Reshaping a minibinder for a Streptomyces SH3 domain-containing protein

A tyrosine in a loop of the target stood out at this binding site, with aromatic side chains from the binder gathered around it. The target was an SH3 domain-containing protein from Streptomyces, possibly a single domain of it, and its partner was a 68-residue minibinder. All structures and changes in binding described here were predicted by computer, and none was measured.

Target sequence: MPYGTVTAPSGVYERQYPSTDSHILGGLAYRAQVGLKCKVRAQNIDGNPVWYLLRDRQAWVAARYVANTGSVPYCNQV

Starting binder sequence: GFEGFDSELVTDLSVDLDEDDRLVFRFRDKEDGRRYRITIEVERVPGETPEEAFETYARIIFPDARLR

Co-folded model of the target and the binder:
Amino acid sequence: MPYGTVTAPSGVYERQYPSTDSHILGGLAYRAQVGLKCKVRAQNIDGNPVWYLLRDRQAWVAARYVANTGSVPYCNQV
Amino acid sequence: GFEGFDSELVTDLSVDLDEDDRLVFRFRDKEDGRRYRITIEVERVPGETPEEAFETYARIIFPDARLR
Repeated sequence: MPYGTVTAPSGVYERQYPSTDSHILGGLAYRAQVGLKCKVRAQNIDGNPVWYLLRDRQAWVAARYVANTGSVPYCNQV
Repeated sequence: GFEGFDSELVTDLSVDLDEDDRLVFRFRDKEDGRRYRITIEVERVPGETPEEAFETYARIIFPDARLR
């Protein structure tokens, strides 16, 4: 199962919806590892429209700031 | 557009598919009272109806959603 590692030195916000307009549920620190359930294409962040749904909780992170360890399926395929 | 979802997280949820194959979710969040517009690019599944696509993505965004 794929994991993500936070690549942004300031960390990444965990959000209720895959949008920067969404309220923030929490944060992941630089180099934190988190399970990734699936992905969607939504708001484009710095050239990257991909958002990951976390495996262990209903929260979204912008893929722009997260490196994955393997192929992450699209959410409509799981 | 498609309407009629029940969710514990949101009210007034509607979903439309625009001509660029983007699902546009419009809703009011119950926790902060604000209205949102969330756009998802659709990866079409062969044979899937528009209604099935709406349901699939609605459950992804709102896992407690119930289509009526």

In the starting model, the binder's Phe27, Asp29, Tyr36 and Phe62 surrounded that tyrosine, Tyr17. The binder's third strand ran past target Pro18 and Val40 and paired with the backbone of target Arg41, while its first helix lay against target Trp60, Cys75 and Asn76. A script chose each swap and applied it to the best design so far, here called the template.

1. I61L, in the binder's first helix, left the modelled interface about level with the template's. Isoleucine had rested against target Pro18 and Trp60, and leucine did the same. These two rings apparently accepted either branching pattern in a hydrophobic side chain of this size. Ile61 stayed.

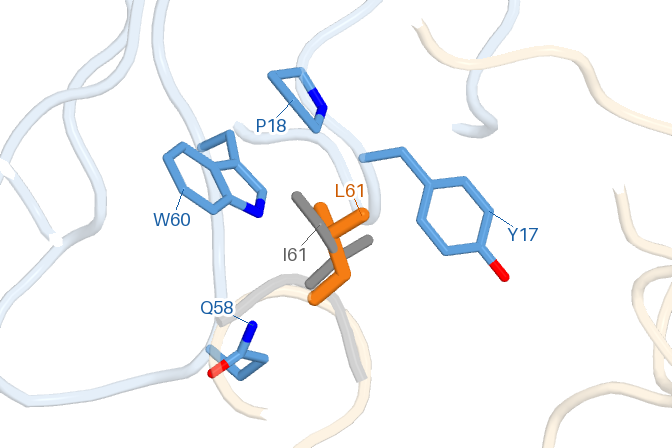
The I61L swap, with the old side chain in gray, the new one in orange, and target Tyr17, Pro18, Gln58 and Trp60 in blue. Here and below, any dashes link polar atoms that lie close in one sampled model; the text follows the consensus of the predictions, so the two can differ.

2. E43K reversed a charge in a binder loop, and the predicted effect was neutral. Lysine gave up the glutamate's hydrogen bond to target Tyr74, but still leaned on that residue and kept the backbone hydrogen bond to target Asn76. The lost bond seemed to matter little, and the template was unchanged.

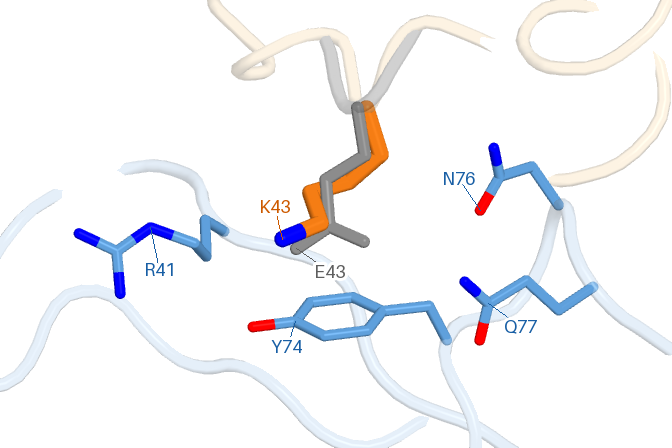
E43K beside target Arg41, Tyr74, Asn76 and Gln77.

3. With E41W, on the third strand, the modelled interface improved. Glutamate had formed a salt bridge with target Arg41; tryptophan lost it but preserved the packing and the hydrogen bond between backbones. A broad indole ring can lie well against arginine, which may explain the gain. Elsewhere, binder Asp32 gained a hydrogen bond to target His23, and binder Ile61 reached target Tyr17. This design became the template.

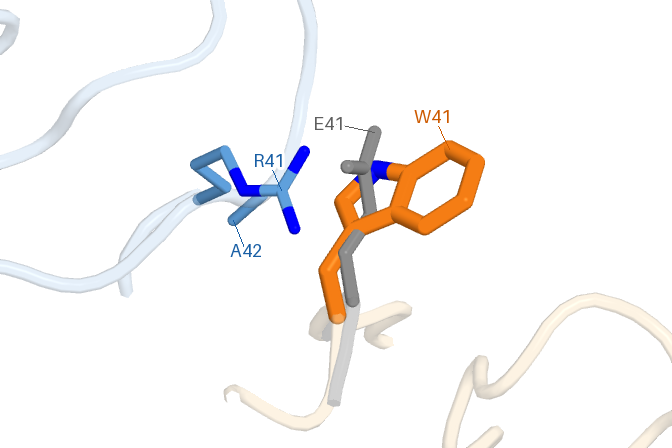
E41W with target Arg41 and Ala42.

4. The predicted effect of I40Y, one position earlier on that strand, was strongly negative. Isoleucine had sat against target Val40, whereas tyrosine met target Pro18 and Ala42 instead. Contacts with target His23 also shifted, from binder Asp32 to Asp29 and Glu31. The ring was probably too large for the isoleucine's place, and the swap was dropped.

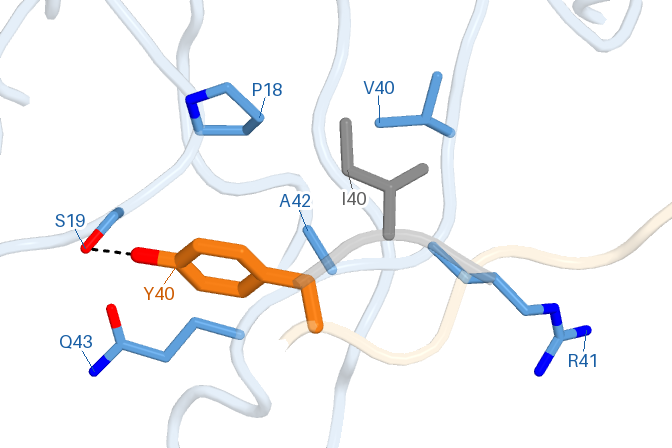
I40Y among target Pro18, Ser19, Val40, Arg41, Ala42 and Gln43.

5. I40W put tryptophan at the same position, and the modelled interface deteriorated sharply. The side chain exchanged target Val40 for Ala42. Despite some new contacts elsewhere, binder Tyr36, Ile38 and Ile60 lost their packing against target Tyr17, Pro18 and Asn76, respectively. Such scattered losses suggested that bulk here disturbed the seating of the whole binder. Ile40 remained.

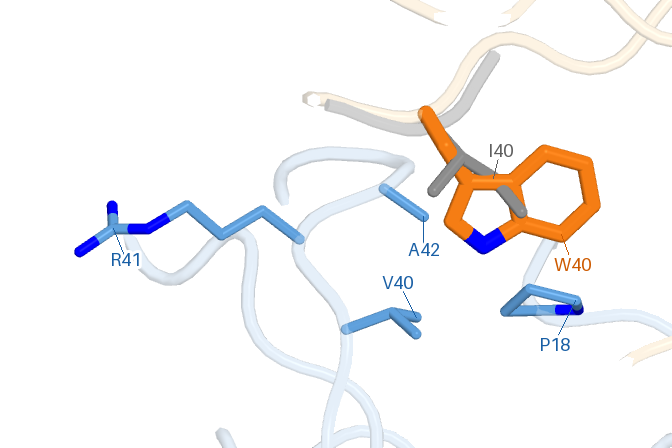
I40W near target Pro18, Val40, Arg41 and Ala42.

6. For I60Y, in the first helix, the predicted effect was negative. Tyrosine kept the backbone hydrogen bond to target Gln58 and the contact with Cys75, but left target Trp60 and Asn76 for Cys38, Leu53 and Val78. Binder Tyr57 gained target Val40, while binder Ile61 lost Pro18. The new contacts apparently did not make up for the original fit, so the template kept isoleucine.

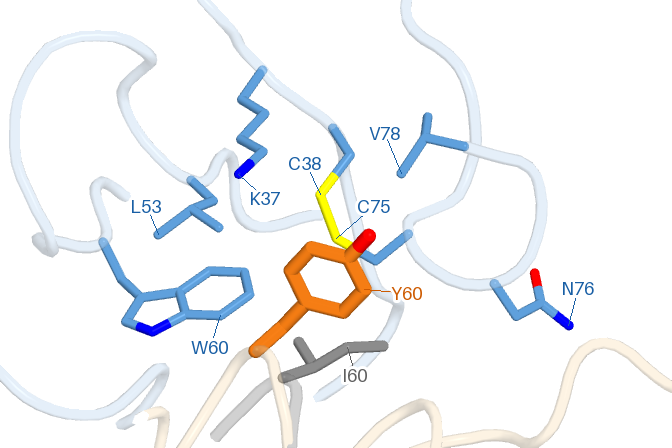
I60Y with target residues including Cys38, Leu53, Trp60, Cys75, Asn76 and Val78.

7. I40V shortened the strand residue by one carbon and made no appreciable difference to the modelled interface. Like isoleucine, the binder's new valine touched target Val40. Both are compact, beta-branched residues that suit a strand, which plausibly explained the tolerance in this template. The swap was not carried forward.

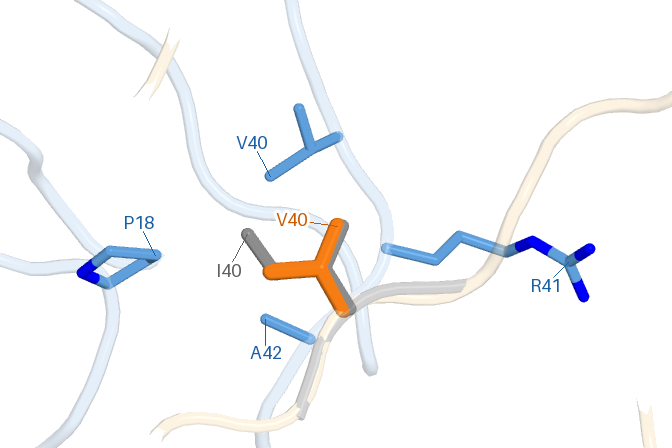
I40V alongside target Pro18, Val40, Arg41 and Ala42.

8. E31K, a charge reversal in a binder loop, had a neutral predicted effect. Glutamate and lysine each only grazed target His23, so the charge probably had little to act on. Binder Tyr36 lost its contact with target Tyr17 at no evident cost. The template retained Glu31.

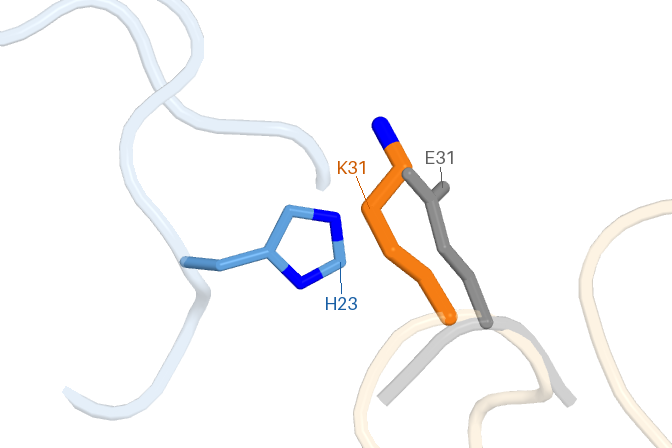
E31K and target His23.

9. After E43W, in the loop following the third strand, the modelled interface deteriorated. In the current template, binder Glu43 formed a salt bridge with target Arg41. Tryptophan preserved the contacts with target Tyr74 and Asn76 but could not supply that bridge, and binder Ile60 slipped away from Asn76. Either loss may have contributed; the tolerated lysine of trial 2 had replaced a glutamate that made no such bridge. Glu43 stayed.

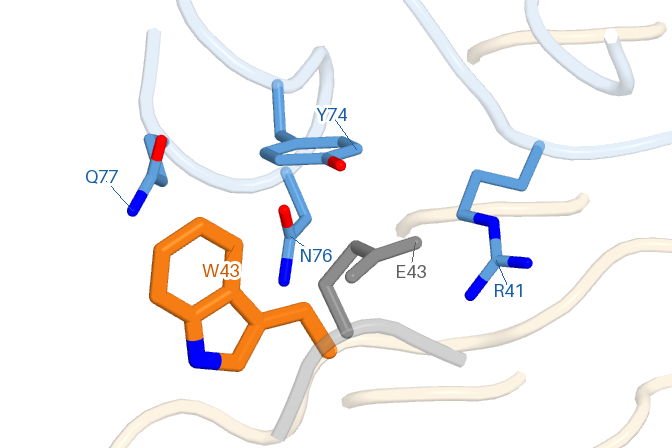
E43W next to target Arg41, Tyr74, Asn76 and Gln77.

10. I61W enlarged a helix residue, and its predicted effect was strongly negative. Isoleucine had nestled among target Tyr17, Pro18 and Trp60. With tryptophan, the binder could not be placed reliably on the target, leaving no new contacts to interpret. Crowding was a plausible cause, given that the smaller leucine had been tolerated. The swap was discarded.

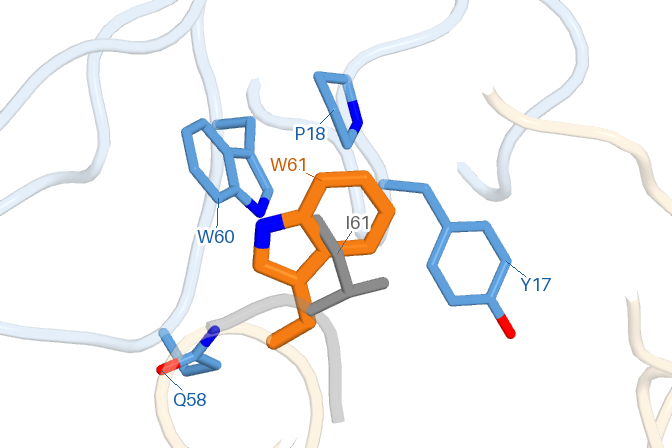
I61W with target Tyr17, Pro18, Gln58 and Trp60.

11. The modelled interface held steady with P63S, in the loop after the helix. Serine lay against target Gln58 just as proline had, suggesting that this contact did not depend on proline's rigid ring. The template kept Pro63.

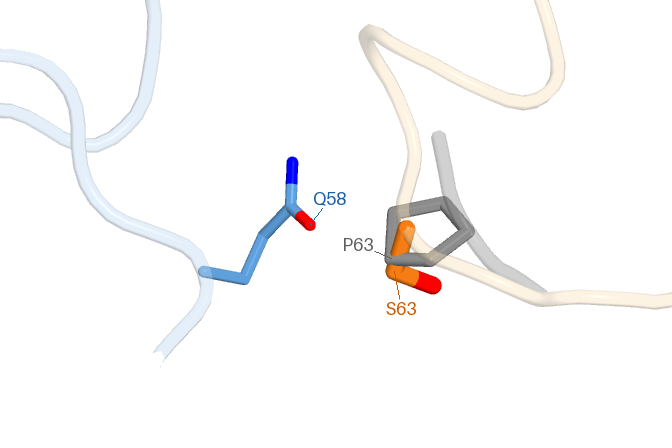
P63S beside target Gln58.

12. Y57F removed a hydroxyl group from the first helix, with a negative predicted effect. Phenylalanine still touched target Asn76 and also reached Val40, but binder Asp32, Ile60 and Ile61 lost contacts with target His23, Asn76 and Tyr17, respectively. Tyr57 had hydrogen-bonded to target Asn76 in the starting model, though not in this template, so a lost bond was an uncertain explanation. Tyrosine was retained.

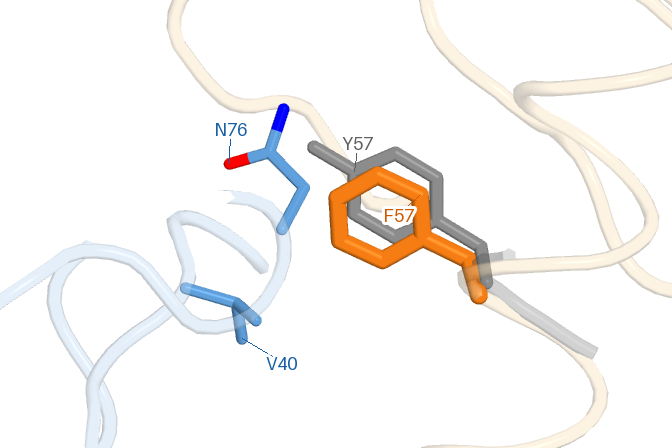
Y57F near target Val40 and Asn76.

13. E19D shortened an acidic side chain in a binder loop, and the predicted effect was negligible. Neither residue made a lasting contact with the target, and the charge was conserved, so there was little reason for the interface to respond. The template stayed as it was.

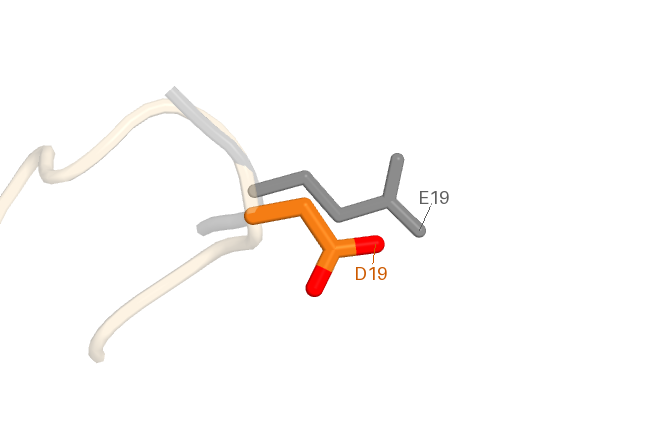
E19D, with no target residue close enough to be drawn.

14. With Y36L, on the third strand, the modelled interface improved greatly. Tyrosine had touched target Tyr17, Asp21 and Ser22; leucine kept Tyr17 and Asp21 and let go of Ser22. Meanwhile, binder Asp29 moved its hydrogen bond from target Tyr17 to His23. A smaller hydrophobic side chain may have let this target loop settle more comfortably, although the contacts alone did not explain the size of the gain. The new template carried both Leu36 and Trp41.

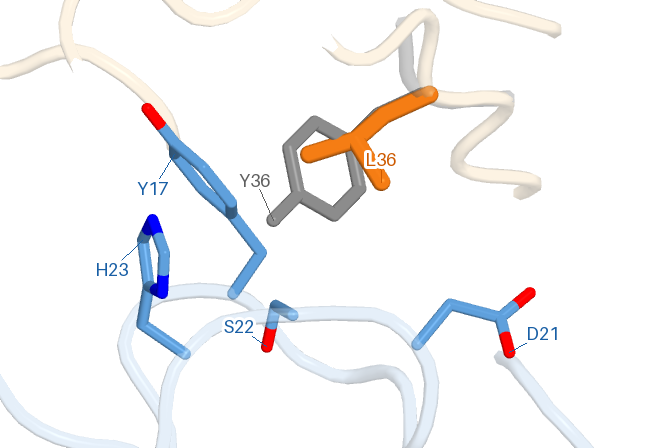
Y36L among target Tyr17, Asp21, Ser22 and His23.

15. I61L was tried on this new template, and the modelled interface was essentially as good as before. Leucine maintained the contact with target Pro18 but lost those that isoleucine made with Tyr17 and Trp60. The contacts did not show why this cost so little, though similar size and hydrophobicity may have sufficed. Ile61 was kept.

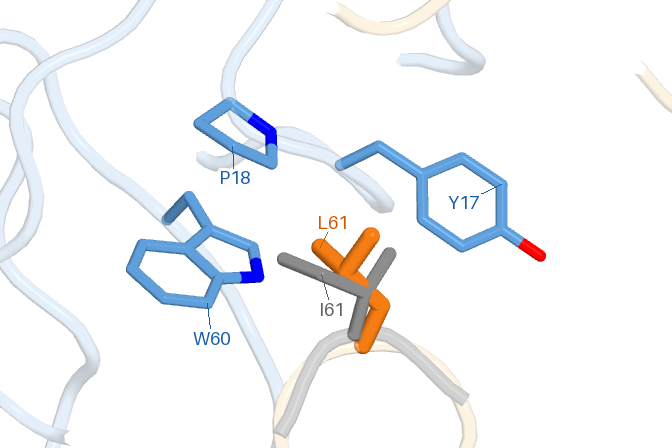
I61L alongside target Tyr17, Pro18 and Trp60.

16. W41E restored the strand's original glutamate, and the predicted effect was negative. The backbone pairing and packing with target Arg41 persisted, and the salt bridge from this position returned. However, binder Glu43 lost its own bridge to Arg41, and both Glu43 and binder Tyr57 lost hydrogen bonds to target Asn76. Tryptophan may therefore have helped partly by leaving the arginine free for Glu43. Trp41 stayed in the template.

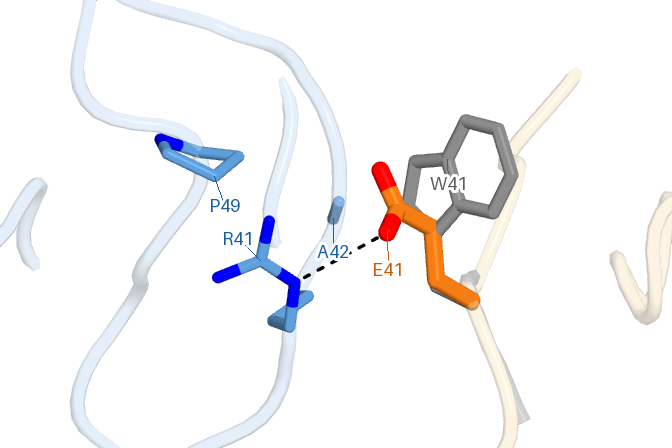
W41E with target Arg41, Ala42 and Pro49.

17. When I40V was made on the template containing Leu36, the modelled interface deteriorated. Valine touched target Val40 as isoleucine had, and binder Asp32 gained packing against target His23, so the contacts offered no clear cause. Since the same swap had been neutral in trial 7, the extra carbon may have mattered more once binder position 36 had changed. Ile40 was retained.

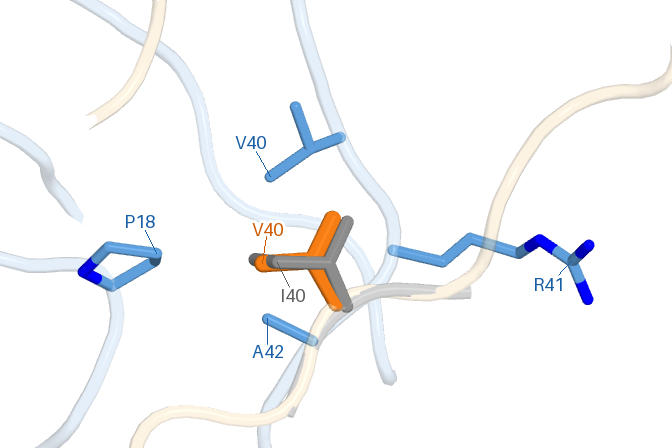
I40V near target Pro18, Val40, Arg41 and Ala42.

The best design overall came from trial 14. It differed from the start only by Y36L and E41W, and its modelled interface was greatly improved and confidently predicted.

Final binder sequence: GFEGFDSELVTDLSVDLDEDDRLVFRFRDKEDGRRLRITIWVERVPGETPEEAFETYARIIFPDARLR

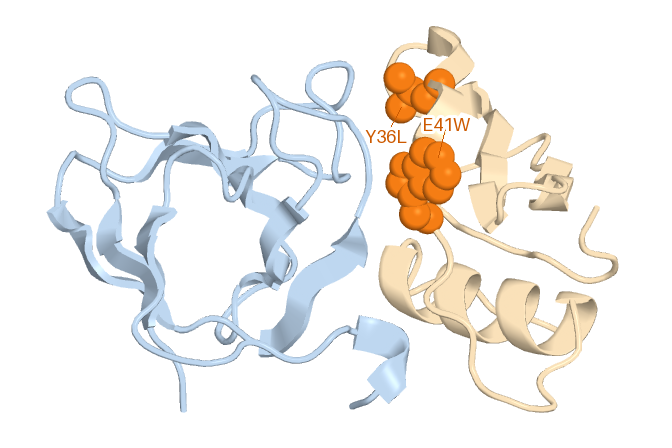
The whole final complex, with the target in pale blue, the binder in pale orange, and the side chains changed by Y36L and E41W as orange spheres.

For this target, the predictions favored a binder strand paired with the backbone of target Arg41 and carrying carefully sized side chains. Leucine was much preferred to tyrosine at binder position 36, against target Tyr17 and Asp21. Isoleucine was the most dependable choice at position 40, against target Val40. At position 41, tryptophan outperformed glutamate in both directions of the swap, while glutamate at position 43 supplied the salt bridge to target Arg41.

On the binder's helix, the models favored tyrosine at position 57 beside target Asn76, isoleucine at 60 against target Trp60 and Cys75, and isoleucine or leucine at 61 against target Pro18. Binder Phe27, Ile38 and Phe62 completed the hydrophobic surroundings of target Tyr17, and binder Asp29 and Asp32 hydrogen-bonded to target His23, although none of these was varied. The swaps at loop positions 19, 31 and 63 made little predicted difference.

The changes to avoid, according to the predictions, were above all large aromatic residues at binder positions 40 and 61, followed by tyrosine at 60, tryptophan at 43 and phenylalanine at 57. Valine at 40 was also unfavorable once Leu36 was present, so a swap tolerated in one template needed checking again in the next.